Client: The target is cysteine dioxygenase from Pseudonocardiaceae, and the binder is a 72-residue minibinder.

Target sequence: MFAVPPNTVAAPPTQDALTHPVRVAMATATDREQWAPLLRYDPDQRWSGLLSRTEHHEVWLLSWLPGQRTRLHDHGGAVGAFTVVNGVLTERVARQDGRGGRIEVVQPLAAGASRVFGPDYVHEVVNEGPDPAVSVHVYRRERREMNEYEFDAVEGLRPTGRRRW

Starting binder sequence: MESLEELIKRVLREYAERKGVNDKVLSYEIQLNDDKFLVINVKVIKENGDVVRRIFIYNKKHGKPGVLEYKA

Structure prediction before any mutation:
């Protein structure tokens, strides 16, 4: 299922730098010959593989055995997207308001579903289902560090670390 | 107790029956095999001569594989 925020600006057809990450993710997902031979699974931790890196985008292939997840994180101001290509994922999105925060749960993200995130987006992705899942993730190359967080229903997001991606 | 080879054959047979196809299996690679999952990449030749690969992502507890197909 395809989801694009209402305020997403359609990129002019002038340069690859203006191509929205969700377009890259969907195109990559469709081109199975480029990624499927590289697909692996790691029973000990979430597996990831870099598919391509250009001046403007990084494209990653991820697999998720049941229970595997990211931490709650941002993308250091980078815009990005992911598309599920097999299985089902759940996205948990941390939202802030004037009294603290909340978690919005987005599920099911089945094959074909896409999510787009802007520079201030804080989320985690998890495989809560009984079967393995596979997704393609694309990040614009503006920043390459992410902040990690813990969520508290009263106090909201609390930074817990920083990780390069 | 079903051997790994017997399991692989059964997974492939059940897929062929479900899809109504008679593709010939040329080879396979095991990408994951633990107590919960079997993941195999299988090279097949279809009746029309096309050669493709299928990644079977099989949950051993409920027996419903996900399948990804791409041109070999």
């Amino acid at each position: 299922m395809f989801a694009v925020p209402p305020n997403t600006v359609a990129a002019p057809p002038t340069q690859d730098a203006l191509t929205h990450p969700v377009r890259v993710a969907m195109a990559t997902a469709t081109d199975r010959e480029q990624w499927a031979p590289l697909l692996r699974y790691d029973p000990d931790q979430r597996w990831s593989g870099l598919l391509s890196r250009t001046e403007h985008h990084e494209v990653w292939l991820l697999s998720w055995l049941p229970g595997q997840r990211t931490r709650l994180h941002d993308h250091g101001g980078a815009v990005g997207a992911f598309t599920v290509v097999n299985g089902v994922l759940t996205e948990r999105v941390a939202r802030q308001d004037g009294r603290g925060g909340r978690i919005e749960v987005v599920q099911p993200l089945a094959a074909g579903a896409s999510r787009v995130f802007g520079p201030d987006y804080v989320h985690e992705v998890v495989n809560e289902g009984p079967d393995p899942a596979v997704s393609v993730h694309v990040y614009r190359r503006e920043r390459r560090e992410m902040n990690e967080y813990e969520f508290d229903a009263v106090e909201g997001l609390r930074p817990t670390g920083r990780r390069r991606w | 107790m079903e051997s790994l080879e017997e399991l692989i054959k059964r997974v492939l047979r059940e897929y062929a029956e479900r899809k109504g196809v008679n593709d010939k299996v040329l080879s396979y690679e095991i990408q994951l095999n633990d107590d919960k999952f079997l993941v195999i990449n299988v090279k097949v030749i279809k009746e029309n001569g096309d050669v493709v690969r299928r990644i079977f992502i099989y949950n051993k507890k409920h027996g419903k594989p996900g399948v990804l197909e791409y041109k070999a």

Consultant: Every effect discussed here is a score computed from a modelled structure, and none has been tested in the laboratory.

Client: Take the starting design as the parent. The first candidate has alanine in place of Ile57, tryptophan in place of Glu69 and phenylalanine in place of Tyr70, all on the binder's outer strands. What happens?

Consultant: Predicted affinity falls steeply, and the parent stays. In the parent, Ile57 sits against the target's Tyr41 and Pro132, Glu69 only grazes Arg32, and Tyr70 covers Arg32, Glu33, Ala36 and Pro37. The model finds no reliable placement for the candidate, so its new contacts can't be read. Alanine's smaller side chain may leave Tyr41 and Pro132 poorly covered, but the three changes can't be separated.

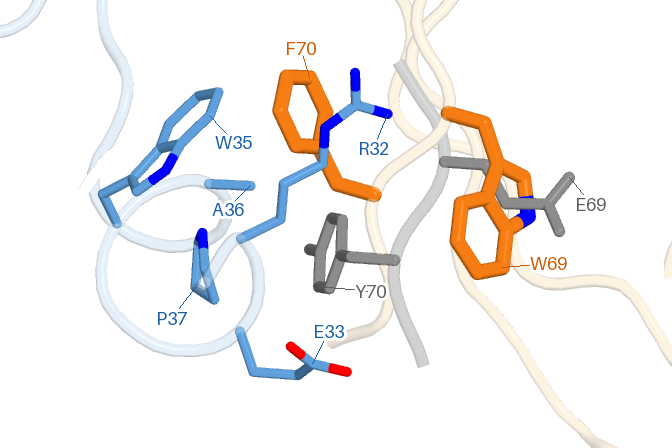
With the old side chains in gray, the new in orange and the target in blue, phenylalanine at 70 and tryptophan at 69 are laid onto the parent's pose near Arg32, Glu33, Trp35, Ala36 and Pro37. Only one of the repeated predictions is pictured each time, with dashes for its possible hydrogen bonds; the description keeps to bonds found in a majority of the models.

Client: Next, methionine in place of Phe37 on strand 2, with glutamate in place of Tyr70 on strand 4?

Consultant: This candidate ranks far worse, so neither change is kept. Phe37 rests on the target's Pro66 and Pro132, and Tyr70 on the patch from Arg32 to Pro37. Again the model doesn't settle on a placement. Glutamate gives up an aromatic ring and brings a negative charge near the target's Glu33, a plausible part of the loss.

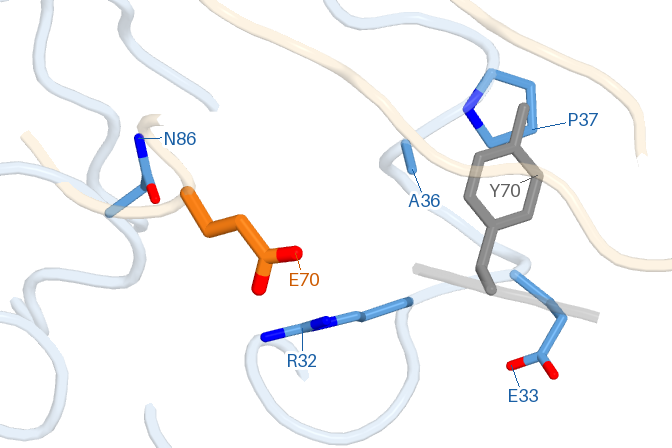
Glutamate in place of Tyr70, laid onto the parent's pose beside Arg32, Glu33, Ala36, Pro37 and Asn86.

Client: What about tyrosine in place of Phe37, together with valine in place of Ile57 on strand 3?

Consultant: There is a large predicted gain, and this candidate becomes the parent. Tyr37 now lies against Leu65 and Pro66, no longer Pro132, while Val57 keeps both Tyr41 and Pro132. The binder's Gln31 also comes to rest on Arg40. Against that, Asn59 and His62 lose their hydrogen bonds around Pro130 and Asp131. The contacts alone don't explain so large a gain.

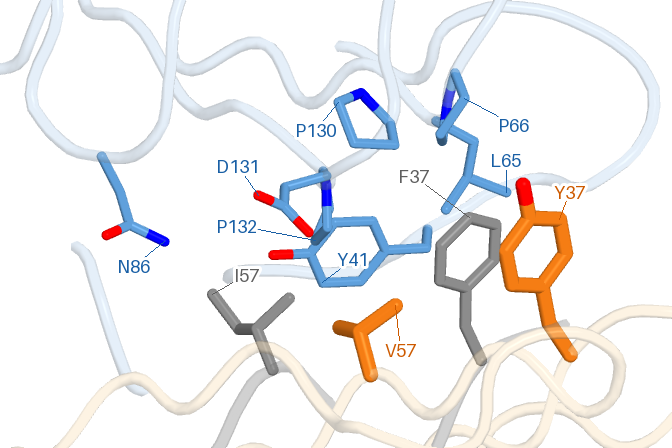
Tyrosine in place of Phe37 and valine in place of Ile57, near Tyr41, Leu65, Pro66, Asn86, Pro130, Asp131 and Pro132.

Client: On that parent, try proline in place of Glu69 and threonine in place of Tyr70.

Consultant: The candidate is much less likely to bind, by the model, and the parent stands. Glu69 had been using its backbone to hydrogen-bond Arg32, while Tyr70 covered Arg32, Ala36 and Pro37. The candidate has no dependable pose. Proline lacks the backbone N–H of other residues and threonine is far smaller than tyrosine, so either could contribute.

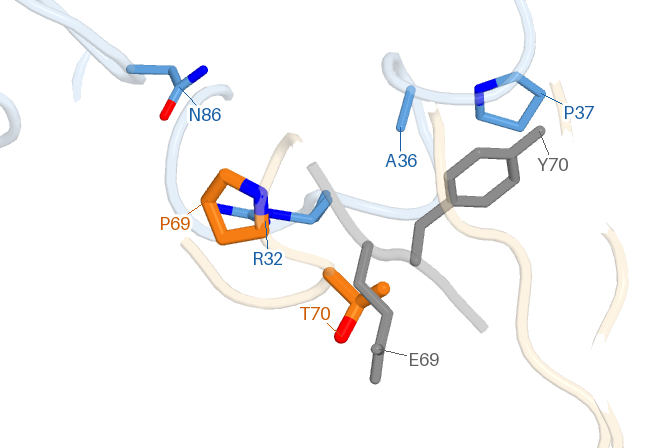
Threonine in place of Tyr70 and proline in place of Glu69, laid onto the parent's pose near Arg32, Ala36, Pro37 and Asn86.

Client: And leucine in place of Gly66, with arginine in place of Tyr70, both on strand 4?

Consultant: It ranks far worse and is dropped. Gly66 only brushes Pro132, whereas Tyr70 has its broad contact with Arg32, Ala36 and Pro37. The candidate's placement is too uncertain to show replacements for these. Arginine would put a positive charge near the target's own Arg32, which probably doesn't help.

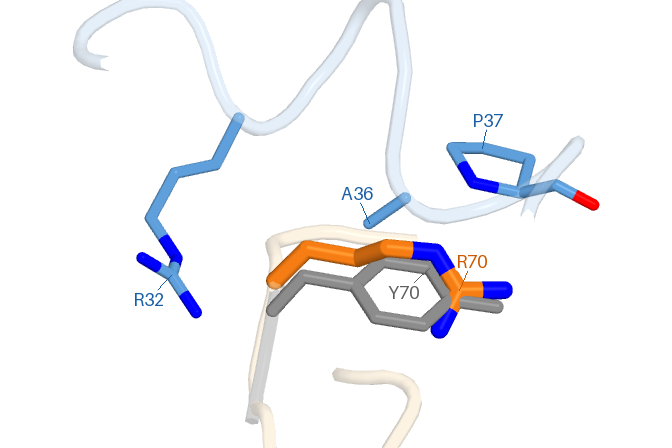
Arginine in place of Tyr70, near Arg32, Ala36 and Pro37.

Client: Suppose Tyr70 is left alone: valine in place of Ile55, isoleucine in place of Val57 and alanine in place of Glu69.

Consultant: Predicted affinity drops sharply here too, and the parent is unchanged. Ile55 touches Leu39, Val57 touches Tyr41 and Pro132, and residue 69 reaches Arg32 through its backbone. The model can't place the candidate with any certainty. All three changes are modest in chemistry, and the contacts don't explain the size of the fall.

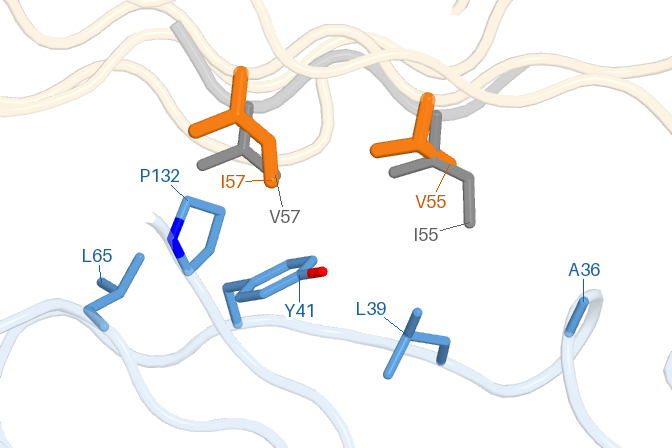
Isoleucine in place of Val57 and valine in place of Ile55, laid onto the parent's pose near Ala36, Leu39, Tyr41, Leu65 and Pro132.

Client: Now lysine in place of Glu5 on helix 1, and alanine in place of Asp34 in a loop.

Consultant: The candidate ranks better and becomes the parent. Residue 5 has no lasting contact with the target before or after. Asp34 merely skims Pro43, while Ala34 sits firmly against it. A small nonpolar side chain likely suits proline better than a charged one, though the pair was scored together.

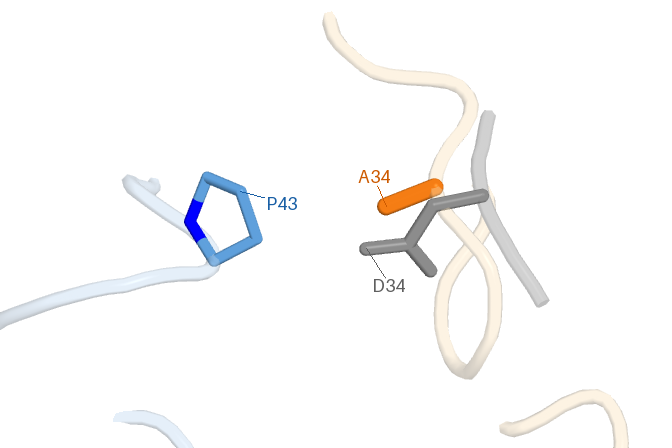
Alanine in place of Asp34, beside Pro43.

Client: Add methionine in place of Leu32, lysine in place of Arg53 and asparagine in place of Gly66?

Consultant: That brings a further predicted gain, and all three changes carry forward. Met32 keeps Leu32's contact with Pro43 and adds Tyr41. Asn66, where glycine had no stable contact, hydrogen-bonds Asn86 and lies on Pro132. Residue 53 stays clear of the target. Gln31, itself unchanged, now hydrogen-bonds the backbone of Leu39 and Tyr41. The added contacts probably help, but the credit is shared.

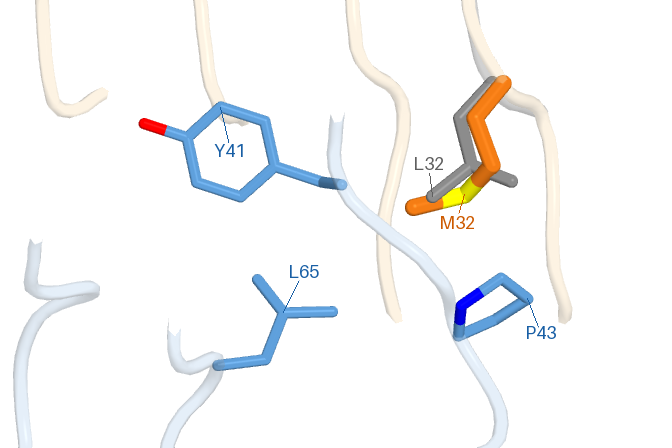
Methionine in place of Leu32, near Tyr41, Pro43 and Leu65.

Client: How does the parent take aspartate in place of Gln31 and tryptophan in place of Asn66?

Consultant: It ranks worse, so Gln31 and Asn66 remain. Asp31 loses the hydrogen bonds to Leu39 and Tyr41 and only glances off that stretch. Trp66 covers Asn86, Asp131 and Pro132 but gives up the hydrogen bond to Asn86. Leu68 also shifts from Asn86 to Arg32. Lost polar contacts may outweigh the extra surface tryptophan covers.

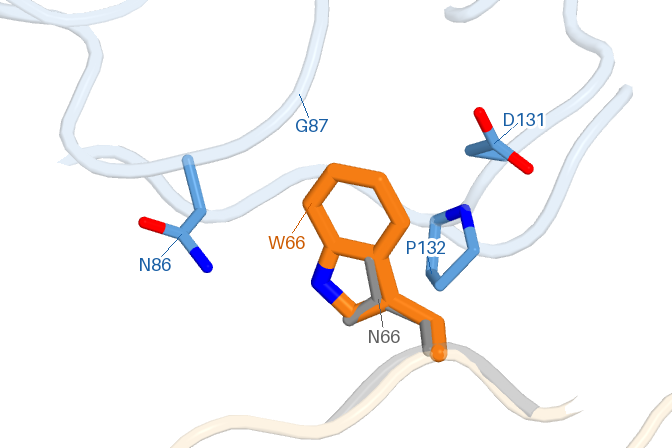
Tryptophan in place of Asn66, near Asn86, Gly87, Asp131 and Pro132.

Client: Then lysine in place of Gln31, and leucine in place of Asn66?

Consultant: Predicted affinity falls a long way, and the parent holds. Lys31 still lies along Arg40, but without the bonds to Leu39 and Tyr41, and it sets one positive charge against another. Leu66 keeps Pro132 and loses the hydrogen bond to Asn86. Met32 picks up Asp42, which evidently doesn't compensate. Charge repulsion is a reasonable suspect.

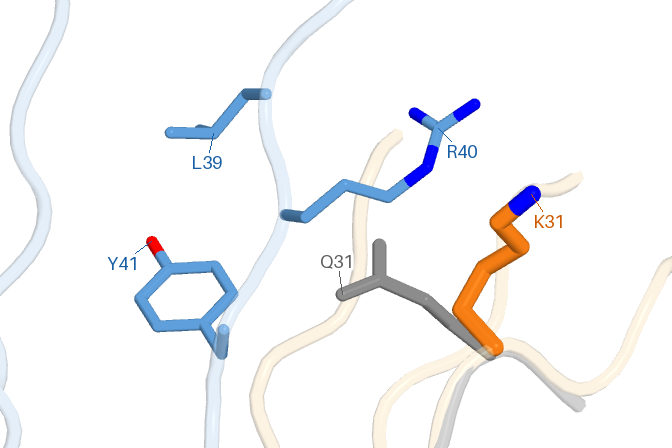
Lysine in place of Gln31, near Leu39, Arg40 and Tyr41.

Client: What of alanine in place of Val57, methionine in place of Asn66 and valine in place of Tyr70?

Consultant: A large predicted loss, and none of it is kept. Ala57 holds Tyr41 but not Pro132, which Tyr37 now touches instead. Met66 reaches Asn86 and Pro132 without the hydrogen bond. Val70 still meets Arg32, Glu33 and Ala36 but leaves Pro37. Smaller side chains at 57 and 70 probably cover less of the target.

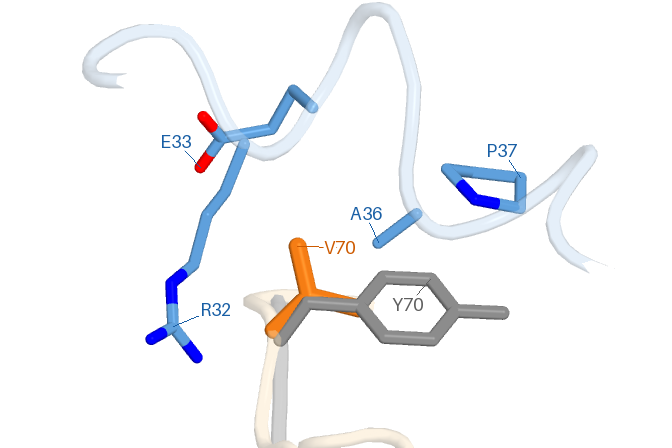
Valine in place of Tyr70, near Arg32, Glu33, Ala36 and Pro37.

Client: Glutamine in place of Leu68 and leucine in place of Lys71, both on strand 4?

Consultant: By the model, it is far less likely to bind, and the parent stays. Leu68 lies against Trp35 and Asn86; Gln68 keeps Asn86 and hydrogen-bonds Arg32, but leaves Trp35. Leu71 has little hold on Glu33, where lysine had offered an opposite charge. The backbone bond from Glu69 to Arg32 also disappears. Losing nonpolar cover on Trp35 may matter.

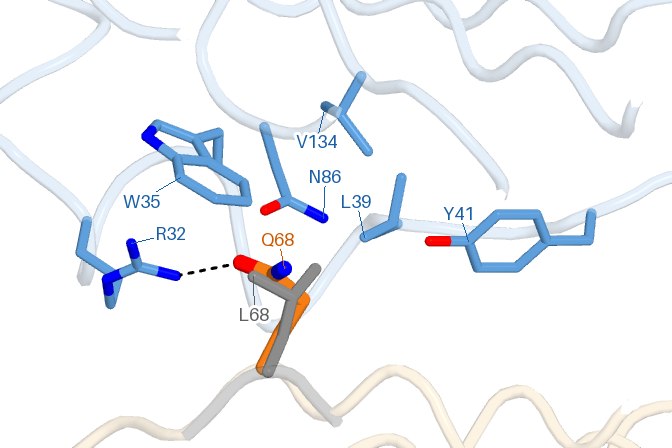
Glutamine in place of Leu68, near Arg32, Trp35, Leu39, Tyr41, Asn86 and Val134.

Client: Try lysine in place of Asn22, glycine in place of Glu29 and arginine in place of Lys71.

Consultant: The ranking is essentially level, so the parent is retained. Residues 22 and 29 make no consistent contact either way. Arg71 stays against Glu33 and forms a salt bridge with it. Since lysine is already positive there, arginine may add little.

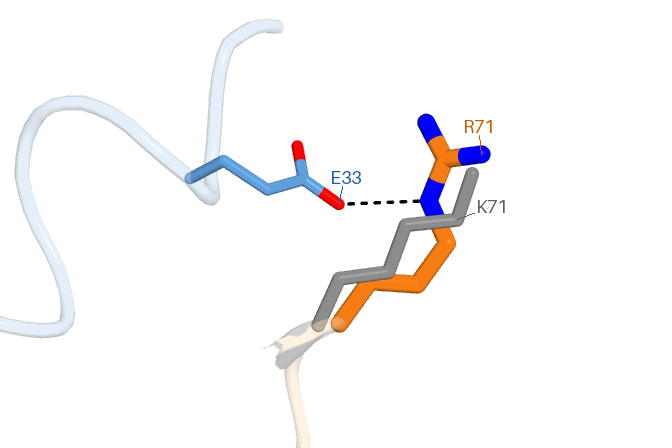
Arginine in place of Lys71, beside Glu33.

Client: And the same lysine at 22 and arginine at 71, but with proline in place of Asp35 and Glu29 kept?

Consultant: Again there is no real predicted difference, and the parent carries on. Residues 22 and 35 lie off the interface before and after. Arg71 rests on Glu33 much as Lys71 does, this time without a salt bridge, which fits the idea that either positive side chain serves.

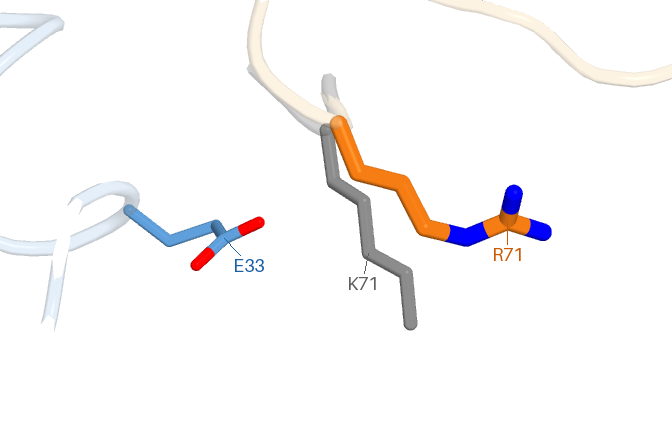
Arginine in place of Lys71 in this second combination, beside Glu33.

Client: Aspartate in place of Glu69, with valine in place of Tyr70?

Consultant: This one ranks worse and is not adopted. Asp69 preserves the backbone hydrogen bond to Arg32. Val70, though, keeps only Ala36 of tyrosine's three partners, losing Arg32 and Pro37, and Lys71 drops its contact with Glu33. Valine is smaller and has no ring, which probably explains part of the loss.

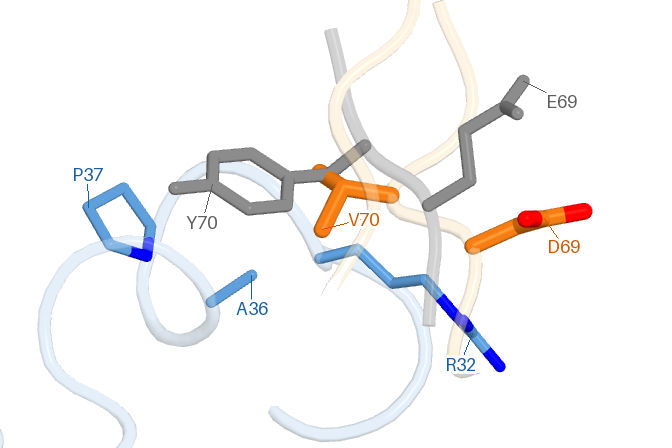
Valine in place of Tyr70 and aspartate in place of Glu69, near Arg32, Ala36 and Pro37.

Client: Finally for these strands, glutamate in place of Gln31 and glutamate in place of Lys71?

Consultant: Predicted affinity falls, and the parent is kept. Glu31 stays on Arg40 and keeps its hydrogen bond to the backbone of Tyr41, but not the one to Leu39. Glu71 remains against Glu33, now negative beside negative. That repulsion is a likely cost, though the two changes can't be told apart.

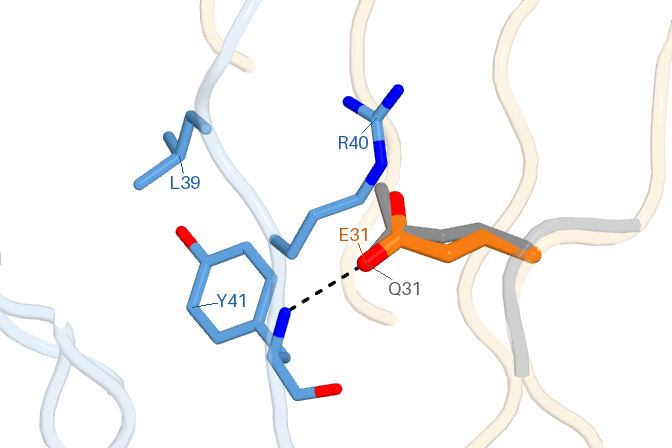
Glutamate in place of Gln31, near Leu39, Arg40 and Tyr41.

Client: So which design is the overall best?

Consultant: The parent set when Met32, Lys53 and Asn66 came in. It also carries Lys5, Ala34, Tyr37 and Val57, and is predicted to be far better than the start.

Final binder sequence: MESLKELIKRVLREYAERKGVNDKVLSYEIQMNADKYLVINVKVIKENGDVVKRIFVYNKKHGKPNVLEYKA

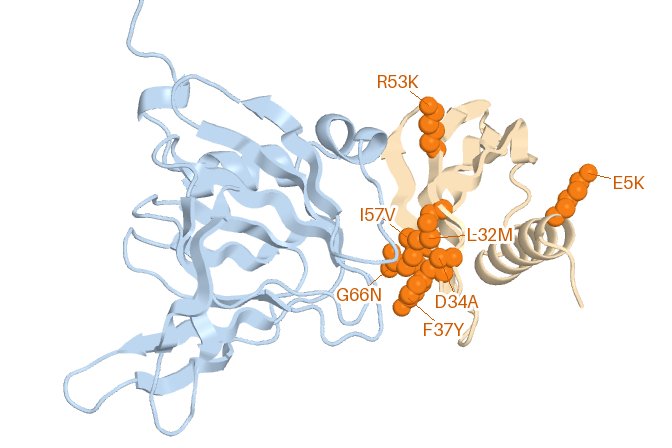
The whole final complex, with the target in pale blue, the binder in pale orange and the side chains that differ from the start as orange spheres.

Client: What does this target want from a binder?

Consultant: The predictions favor a large aromatic at 70, over Arg32, Ala36 and Pro37. Every candidate replacing Tyr70 ranks worse, though always alongside other changes. Beside it, they favor nonpolar Leu68 on Trp35 and Asn86, a backbone at 69 free to bond Arg32, and a positive side chain at 71 facing Glu33, where lysine and arginine look equivalent.

At the other end, Gln31 suits the backbone of Leu39 and Tyr41; aspartate, glutamate and lysine there all appear in weaker-ranked candidates. Nonpolar side chains suit 32 and 34 against Pro43, 55 against Leu39, and 57 against Tyr41 and Pro132, where alanine appears only in losing combinations. Tyr37 serves Leu65 and Pro66, and Asn66 pairs with Asn86 while covering Pro132; larger replacements at 66 give up that hydrogen bond.

What to avoid is like charge, such as lysine near Arg40 or glutamate near Glu33, and shrinking the side chains at 57 and 70. Because changes were nearly always scored in groups, these are leanings rather than proven rules for each position.